# Nanobody swaps against a PqqD family protein from Candidatus Altarchaeota

Target sequence: MICPKAKGINKKSTGFKPVLVNDNEKAFIVDPKVFIVWSLCNGKNTIDDIRHKLEHKLGLGKKERIDVNILDVLSSLERIGLIEDQKLPAAT

Starting nanobody, numbered sequentially: QVQLQQSGGGLVQAGGSLRLSCAASGRTSSIFEMGWFRQAPGKEREFVGGIIWTLGRTTYADSVRGRFTISRDDAKATVYLQMNSLKPEDTAVYYCATYLLNLGSPSSGGSIIWGQGTQVTVSS

Predicted starting complex, target first:
């Protein structure tokens, strides 16, 4: 069971665009949906927990789907040092 | 599907204070951030400050830090801008704005909805 854990820090937003800084002091402007995913990576939420919580925060009904692939987001965050290294499945 | 109604504004002398309000109605569950922009004559619209709705975290432009305060009333989906120690360079049209997360669309992370704008004039 994979429970992603965030690294780095959130810098203050500028103009509605969140900024995350990794442990190498490199800054990334991220989409708000990506920011929410990152903030849910507490080492205790599974990938399914993160998906459910994101959909709940967005007010999606049970027939609605998030337009973001959680595995793609997690892989990108891992690549840029914003979550701890995981053995993530390939996104489909 | 979200509408913004601004109130407040007007003429005030330097050193004075004003409070702006912005109420959101409609599908307010899609709100990621609410905040304020301003546009002085001949200048581009600039960010003043905002509050990330889910976290309650406020941010401010450097030019207003320490003088302006953003607060909210969750039950009314309303954000406030308290402006203190006003200076002539704060003179602008102030726009409330909200960043809405775009549900189910791959085209962008969201959209911005703007209020109608209100004039703030600070005389010396």
């Amino acid at each position: 069971m994979i429970c992603p854990k965030a690294k780095g820090i959130n810098k203050k937003s500028t103009g509605f665009k969140p900024v995350l800084v990794n442990d190498n002091e490199k800054a990334f402007i991220v989409d708000p949906k990506v920011f929410i995913v990152w903030s849910l990576c507490n080492g205790k939420n599974t990938i399914d927990d993160i998906r459910h919580k994101l959909e709940h925060k967005l007010g999606l009904g049970k027939k609605e789907r998030i337009d973001v692939n959680i595995l793609d987001v997690l892989s990108s965050l891992e690549r840029i040092g914003l979550i701890e290294d995981q053995k993530l499945p390939a996104a489909t | 599907q979200v509408q913004l109604q601004q109130s407040g504004g007007g003429l005030v002398q330097a050193g004075g204070s004003l409070r702006l309000s912005c109420a959101a109605s409609g599908r307010t569950s899609s709100i990621f951030e609410m905040g304020w922009f301003r546009q002085a004559p001949g200048k581009e619209r600039e960010f003043v400050g905002g509050i990330i709705w889910t976290l309650g975290r406020t941010t401010y432009a450097d030019s207003v830090r320490g003088r302006f305060t953003i607060s909210r009333d969750d039950a009314k989906a309303t954000v406030y801008l308290q402006m203190n120690s006003l200076k002539p360079e704060d003179t602008a049209v102030y726009y409330c704005a909200t960043y809405l997360l775009n549900l189910g669309s791959p085209s962008s992370g969201g959209s911005i909805i703007w209020g109608q704008g209100t004039q703030v004039t600070v005389s010396s």

All structures and binding effects were computed estimates and would need experiments to confirm them.

## R27L+E33V+I52L

The first mutant altered CDR1 and CDR2 of a starting design with no reliable pose, and hence no assignable contacts. After R27L+E33V+I52L, predicted affinity fell. The more hydrophobic mutant also lacked a dependable pose, leaving the loss unexplained.

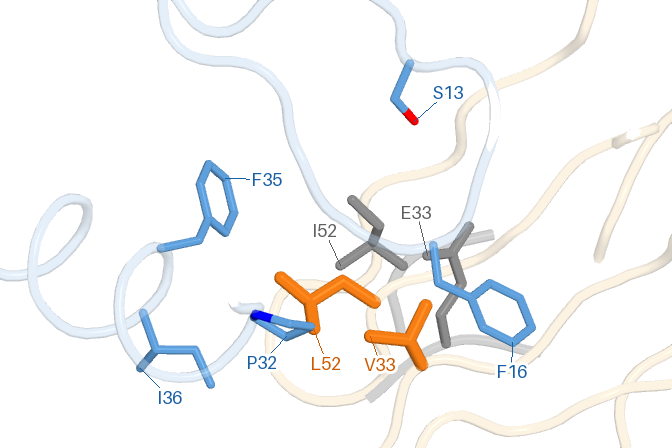
E33V and I52L near target F16 and F35, with old side chains gray, new ones orange and target residues blue. These views use one predicted model apiece and draw its polar contacts as dashes; the text follows the consensus of the predictions, so the two can differ.

## S30G+T98M

Neither S30 in CDR1 nor T98 in CDR3 had assignable contacts. S30G+T98M was expected to strengthen the complex greatly and became the working design. A credible pose emerged, with G30 hydrogen-bonded backbone to backbone with target L58 and M98 grazing target F16. Glycine's flexibility may have helped, although neither swap was tested alone.

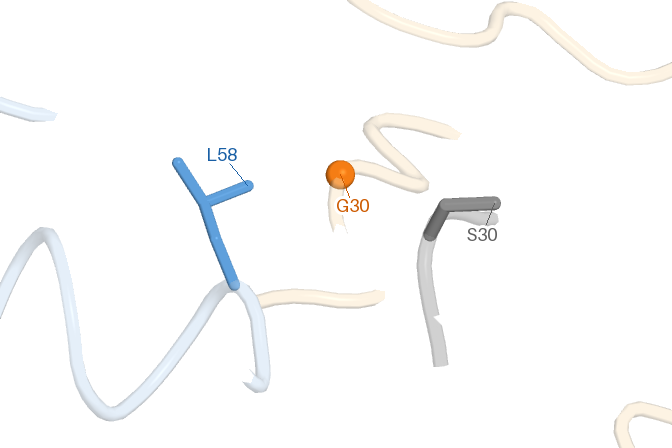
S30G beside target L58.

## M98W+L103H

In CDR3, M98 grazed target F16, while L103 packed against target L60 and I66 and shared a backbone hydrogen bond with target D67. M98W+L103H severely impaired predicted binding. No reliable pose remained, perhaps because tryptophan was too bulky or histidine too polar for its surroundings.

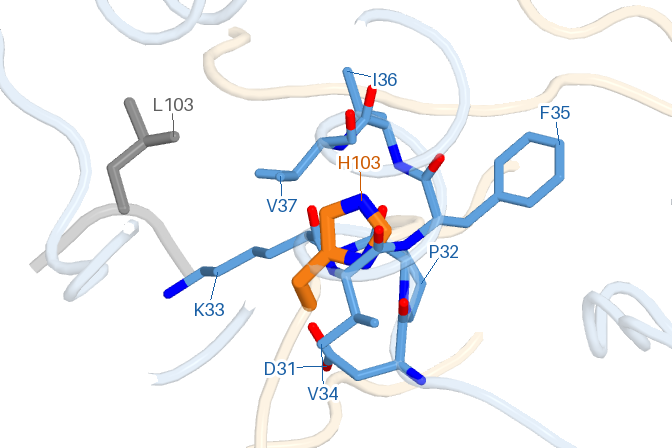
L103H overlaid on the earlier pose, near target K33 and I36.

## I31V+Y99F

I31 in CDR1 brushed target L58, and Y99 in CDR3 rested against target F16 and P32. The computed result of I31V+Y99F was a sharp deterioration in binding. Removing just a methylene and a hydroxyl left the pose uncertain, which the earlier contacts did not readily explain.

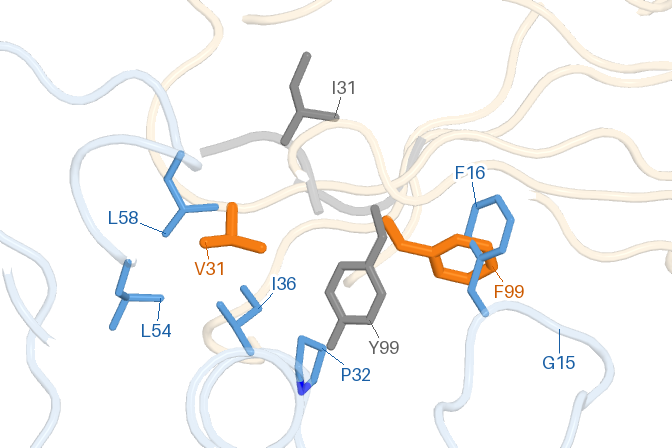
I31V and Y99F overlaid on the earlier pose, near target F16, P32 and L58.

## S29A+G35A+L55D

Binder S29 touched target L60 and hydrogen-bonded to target E64, binder G35 grazed target F16, and binder L55 lay against target F35. With S29A+G35A+L55D, affinity was predicted to decrease steeply. The model found no dependable pose, possibly because a charge now faced an aromatic ring, though the other swaps could have contributed.

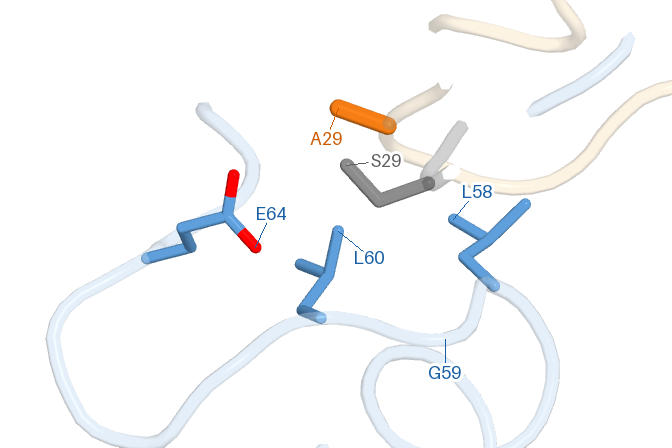
S29A overlaid on the earlier pose, near target L60 and E64.

## R57E

R57 in CDR2 packed against and hydrogen-bonded to target N10. R57E raised predicted binding above that of the working design and was carried forward. Glutamate kept the hydrogen bond and met target K12 through packing and a salt bridge. Reversing the charge beside this lysine probably replaced repulsion with attraction.

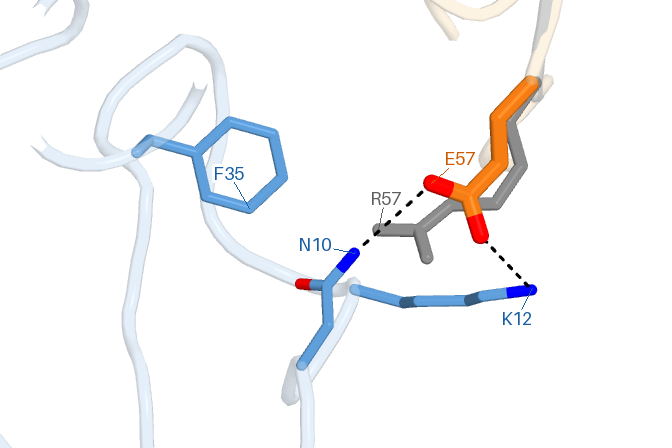
R57E with target N10, K12 and F35.

## G30F+E57L

Binder G30 made its backbone bond to target L58, and binder E57 engaged target N10 and K12. After G30F+E57L, the model showed a large loss of affinity. F30 packed against target L58 and L57 against target F35, and further contacts formed elsewhere. These apparently could not offset the lost polar bonds, including that from binder S29 to target E64.

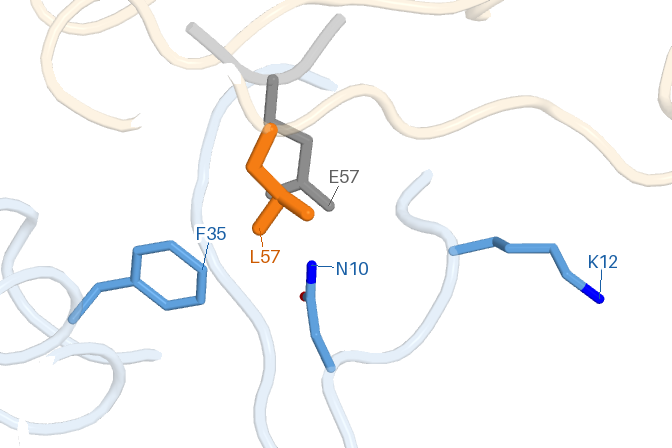
E57L with target N10, K12 and F35.

## E57L+L101K+G109S

Binder E57 engaged target N10 and K12. In CDR3, L101 packed against target P32 and L58, and the G109 backbone hydrogen-bonded to target D31. E57L+L101K+G109S was expected to weaken the complex greatly. The pose became unreliable, plausibly because lysine brought charge into a nonpolar site while the glutamate's bonds were removed.

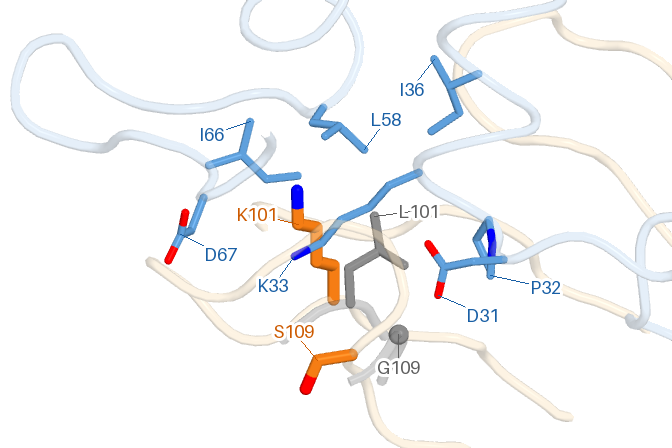
L101K and G109S overlaid on the earlier pose, near target D31, P32 and L58.

## G104N

G104 in CDR3 only skimmed target D67. G104N scarcely moved predicted binding and was not kept. Asparagine made the same marginal contact, suggesting room at this position. The salt bridge from binder E57 to target K12 disappeared without evident cost.

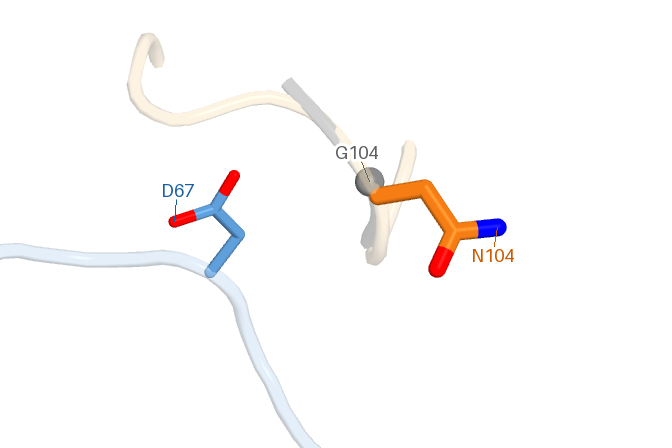
G104N beside target D67.

## A97R

A97, at the base of CDR3, packed against target F16. The modelled consequence of A97R was poorer binding. Arginine still touched that ring, but binder E33 and F47 lost it, and F47 also left target G15. The long, charged side chain probably crowded the site.

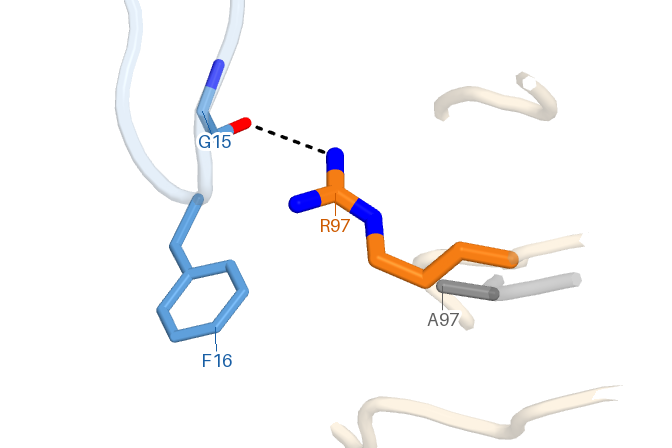
A97R with target G15 and F16.

## F32Y+S105L

F32 in CDR1 nestled among target P18, P32, F35 and I36, and the backbone of S105 in CDR3 hydrogen-bonded to target K33. With F32Y+S105L, predicted affinity dropped sharply. Y32 kept the same neighbours, but L105 merely brushed target D67, and hydrogen bonds from binder E57 and L103 vanished. A hydroxyl in a hydrophobic pocket or a displaced CDR3 could have been responsible.

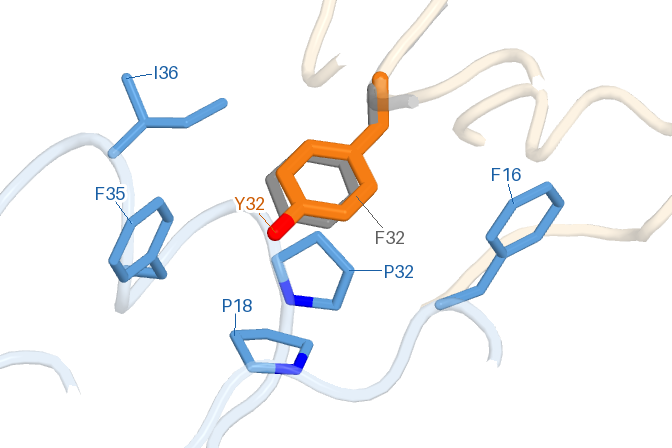
F32Y among target P18, P32, F35 and I36.

## S29F+S105T

Binder S29 contacted target L60 and E64, and binder S105 bonded to target K33. S29F+S105T left computed binding essentially flat and was not adopted. F29 packed against both former partners without a hydrogen bond, while T105 bonded to target D67, which binder P106 no longer touched. Gains and losses may have balanced.

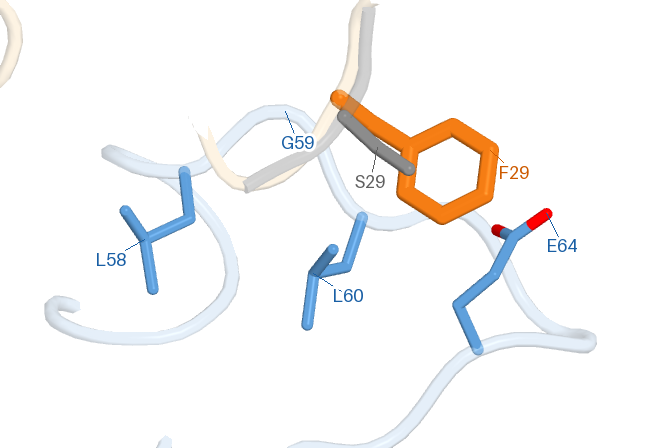
S29F with target L60 and E64.

## E33A+T54V+G109S

Binder E33 packed against target F16. T54 in CDR2 touched target I36, K57 and L58, its backbone bonding to K57, and binder G109 bonded to target D31. After E33A+T54V+G109S, predicted affinity rose, and this mutant became the working design.

A33 and V54 preserved their predecessors' contacts, and S109 bonded to target D31 while adding packing against target P32, although binder I52 left target F35. Shedding polar groups beside hydrophobic residues plausibly helped, but no swap could be credited individually.

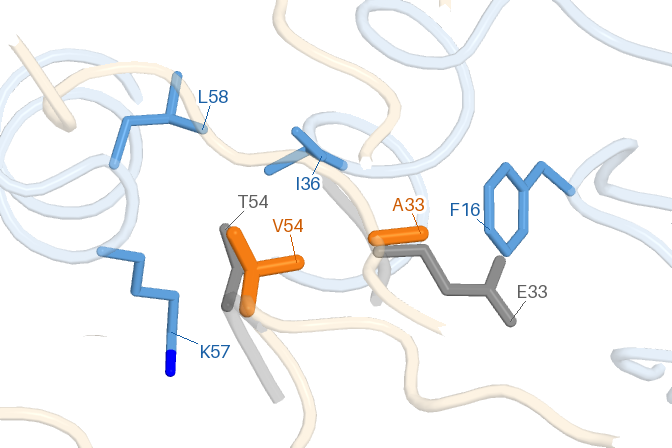
E33A and T54V with target F16, I36, K57 and L58.

## E57L

Binder E57 now hydrogen-bonded to target N10 and packed against target K12. E57L alone was expected to weaken the complex. Leucine only grazed N10, and the binder's R65 came close to the like-charged K12. The acid had probably supplied both a hydrogen bond and charge balance.

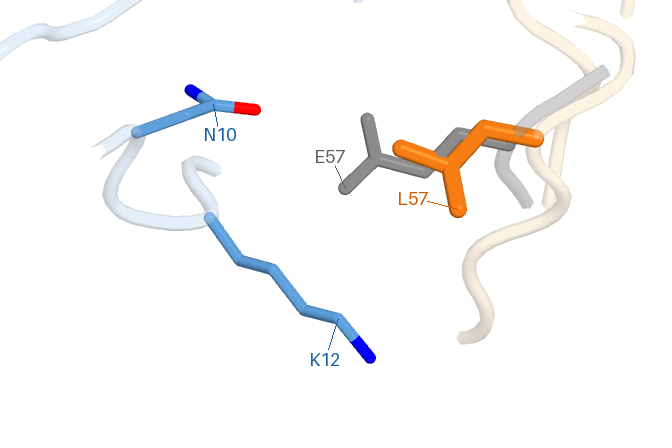
E57L with target N10 and K12.

## M34V+S109H

M34 in CDR1 brushed target F16, and binder S109 engaged target D31 and P32. M34V+S109H greatly impaired modelled binding. V34 still brushed F16, but H109 found no lasting contact, and binder S29 lost target L60 and E64. Histidine may have been too large, or valine may have shifted CDR1.

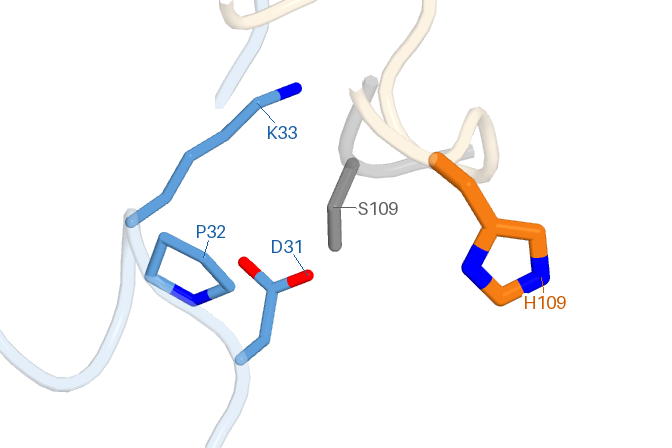
S109H near target D31, P32 and K33.

## T59D

T59 in CDR2 packed against target K12. The prediction for T59D was that binding deteriorated. Aspartate kept that contact and, like binder R65, gained a hydrogen bond with target S13, but framework F47 lost target T14. No salt bridge formed, and the new bonds perhaps failed to repay the lost packing.

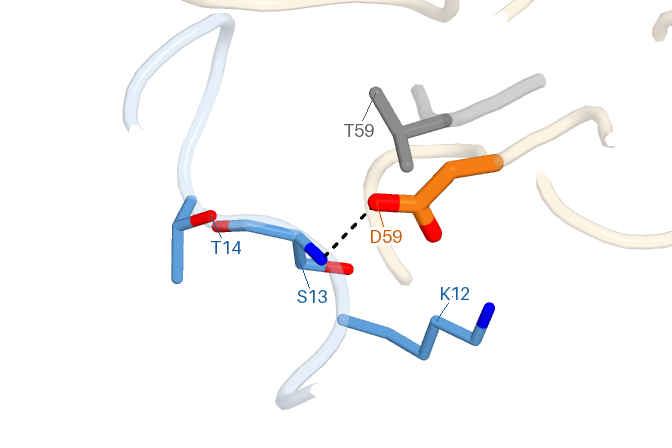
T59D with target K12, S13 and T14.

## G30L+L55Y

Binder G30 bonded to the target L58 backbone, and binder L55 rested against target F35. With G30L+L55Y, affinity was predicted to decrease markedly. Y55 retained F35 and hydrogen-bonded to target S39, but L30 made no stable contact. Binder S29 traded target L60 and E64 for the L58 backbone, and binder V54 lost its bond to target K57. As with G30F, added bulk may have distorted CDR1, although neither swap was isolated.

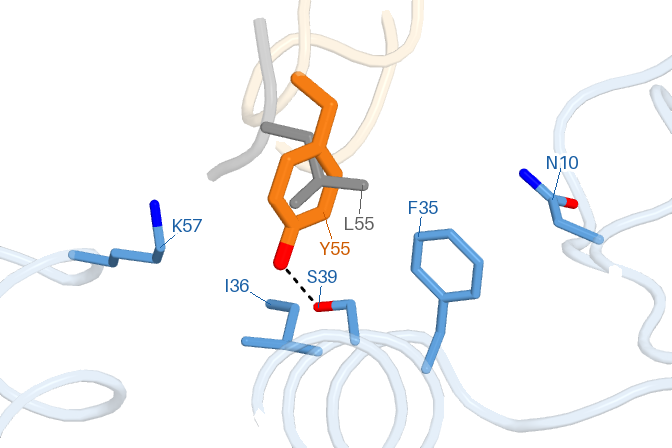
L55Y with target F35 and S39.

## E57I

Binder E57 contacted target N10 and K12. E57I lowered predicted binding relative to the working design. Isoleucine held no persistent contact, binder V54 lost its bond to target K57, and binder S109 left target P32. Like leucine, it offered neither the hydrogen bond nor the charge this site appeared to prefer.

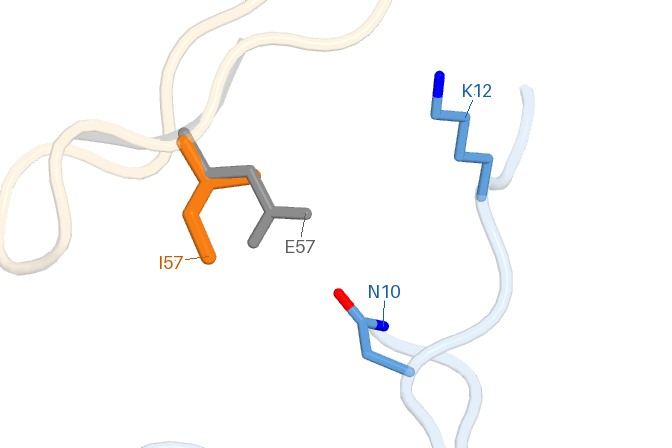
E57I near target N10 and K12.

## The final design and the target's preferences

The best design carried S30G+E33A+T54V+R57E+T98M+G109S, had a confidently modelled interface and was predicted to bind far better than the start.

Final sequence: QVQLQQSGGGLVQAGGSLRLSCAASGRTSGIFAMGWFRQAPGKEREFVGGIIWVLGETTYADSVRGRFTISRDDAKATVYLQMNSLKPEDTAVYYCAMYLLNLGSPSSSGSIIWGQGTQVTVSS

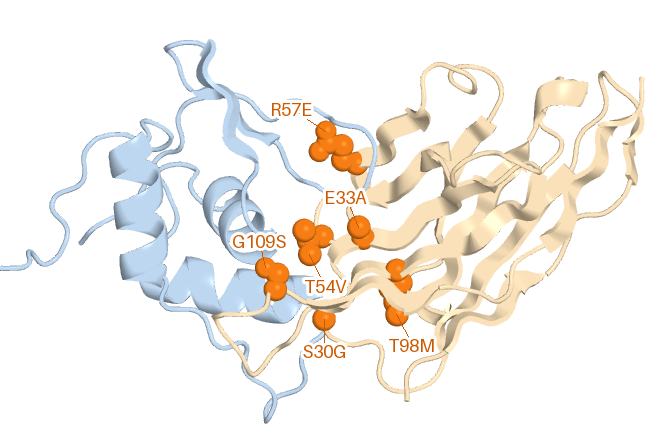
The final complex, with the target pale blue, the binder pale orange and side chains differing from the start as orange spheres.

The predictions favoured a largely hydrophobic interface. Binder A33, F37, A97, Y99 and I112 surrounded target F16, and binder F32 sat among target P18, P32, F35 and I36. Binder V54, L55, L101 and L103 covered the nonpolar surface spanning target F35, I36, L58, L60 and I66.

Around this core, the model preferred glutamate at binder position 57, facing target N10 and K12. The best design also had glycine at 30 and a small serine at 109, with backbone bonds from binder G30, V54 and L103 to target L58, K57 and D67. Binder positions 29, 104 and 105 tolerated some variation.

The predictions disfavoured arginine or aliphatic residues at binder position 57, arginine at 97 and aspartate at 59. Evidence from combined swaps also argued, less firmly, against bulk at 30 or 109 and added polarity at 32, 55, 101 or 103. New contacts did not improve predicted binding in mutants that gave up established ones across the interface.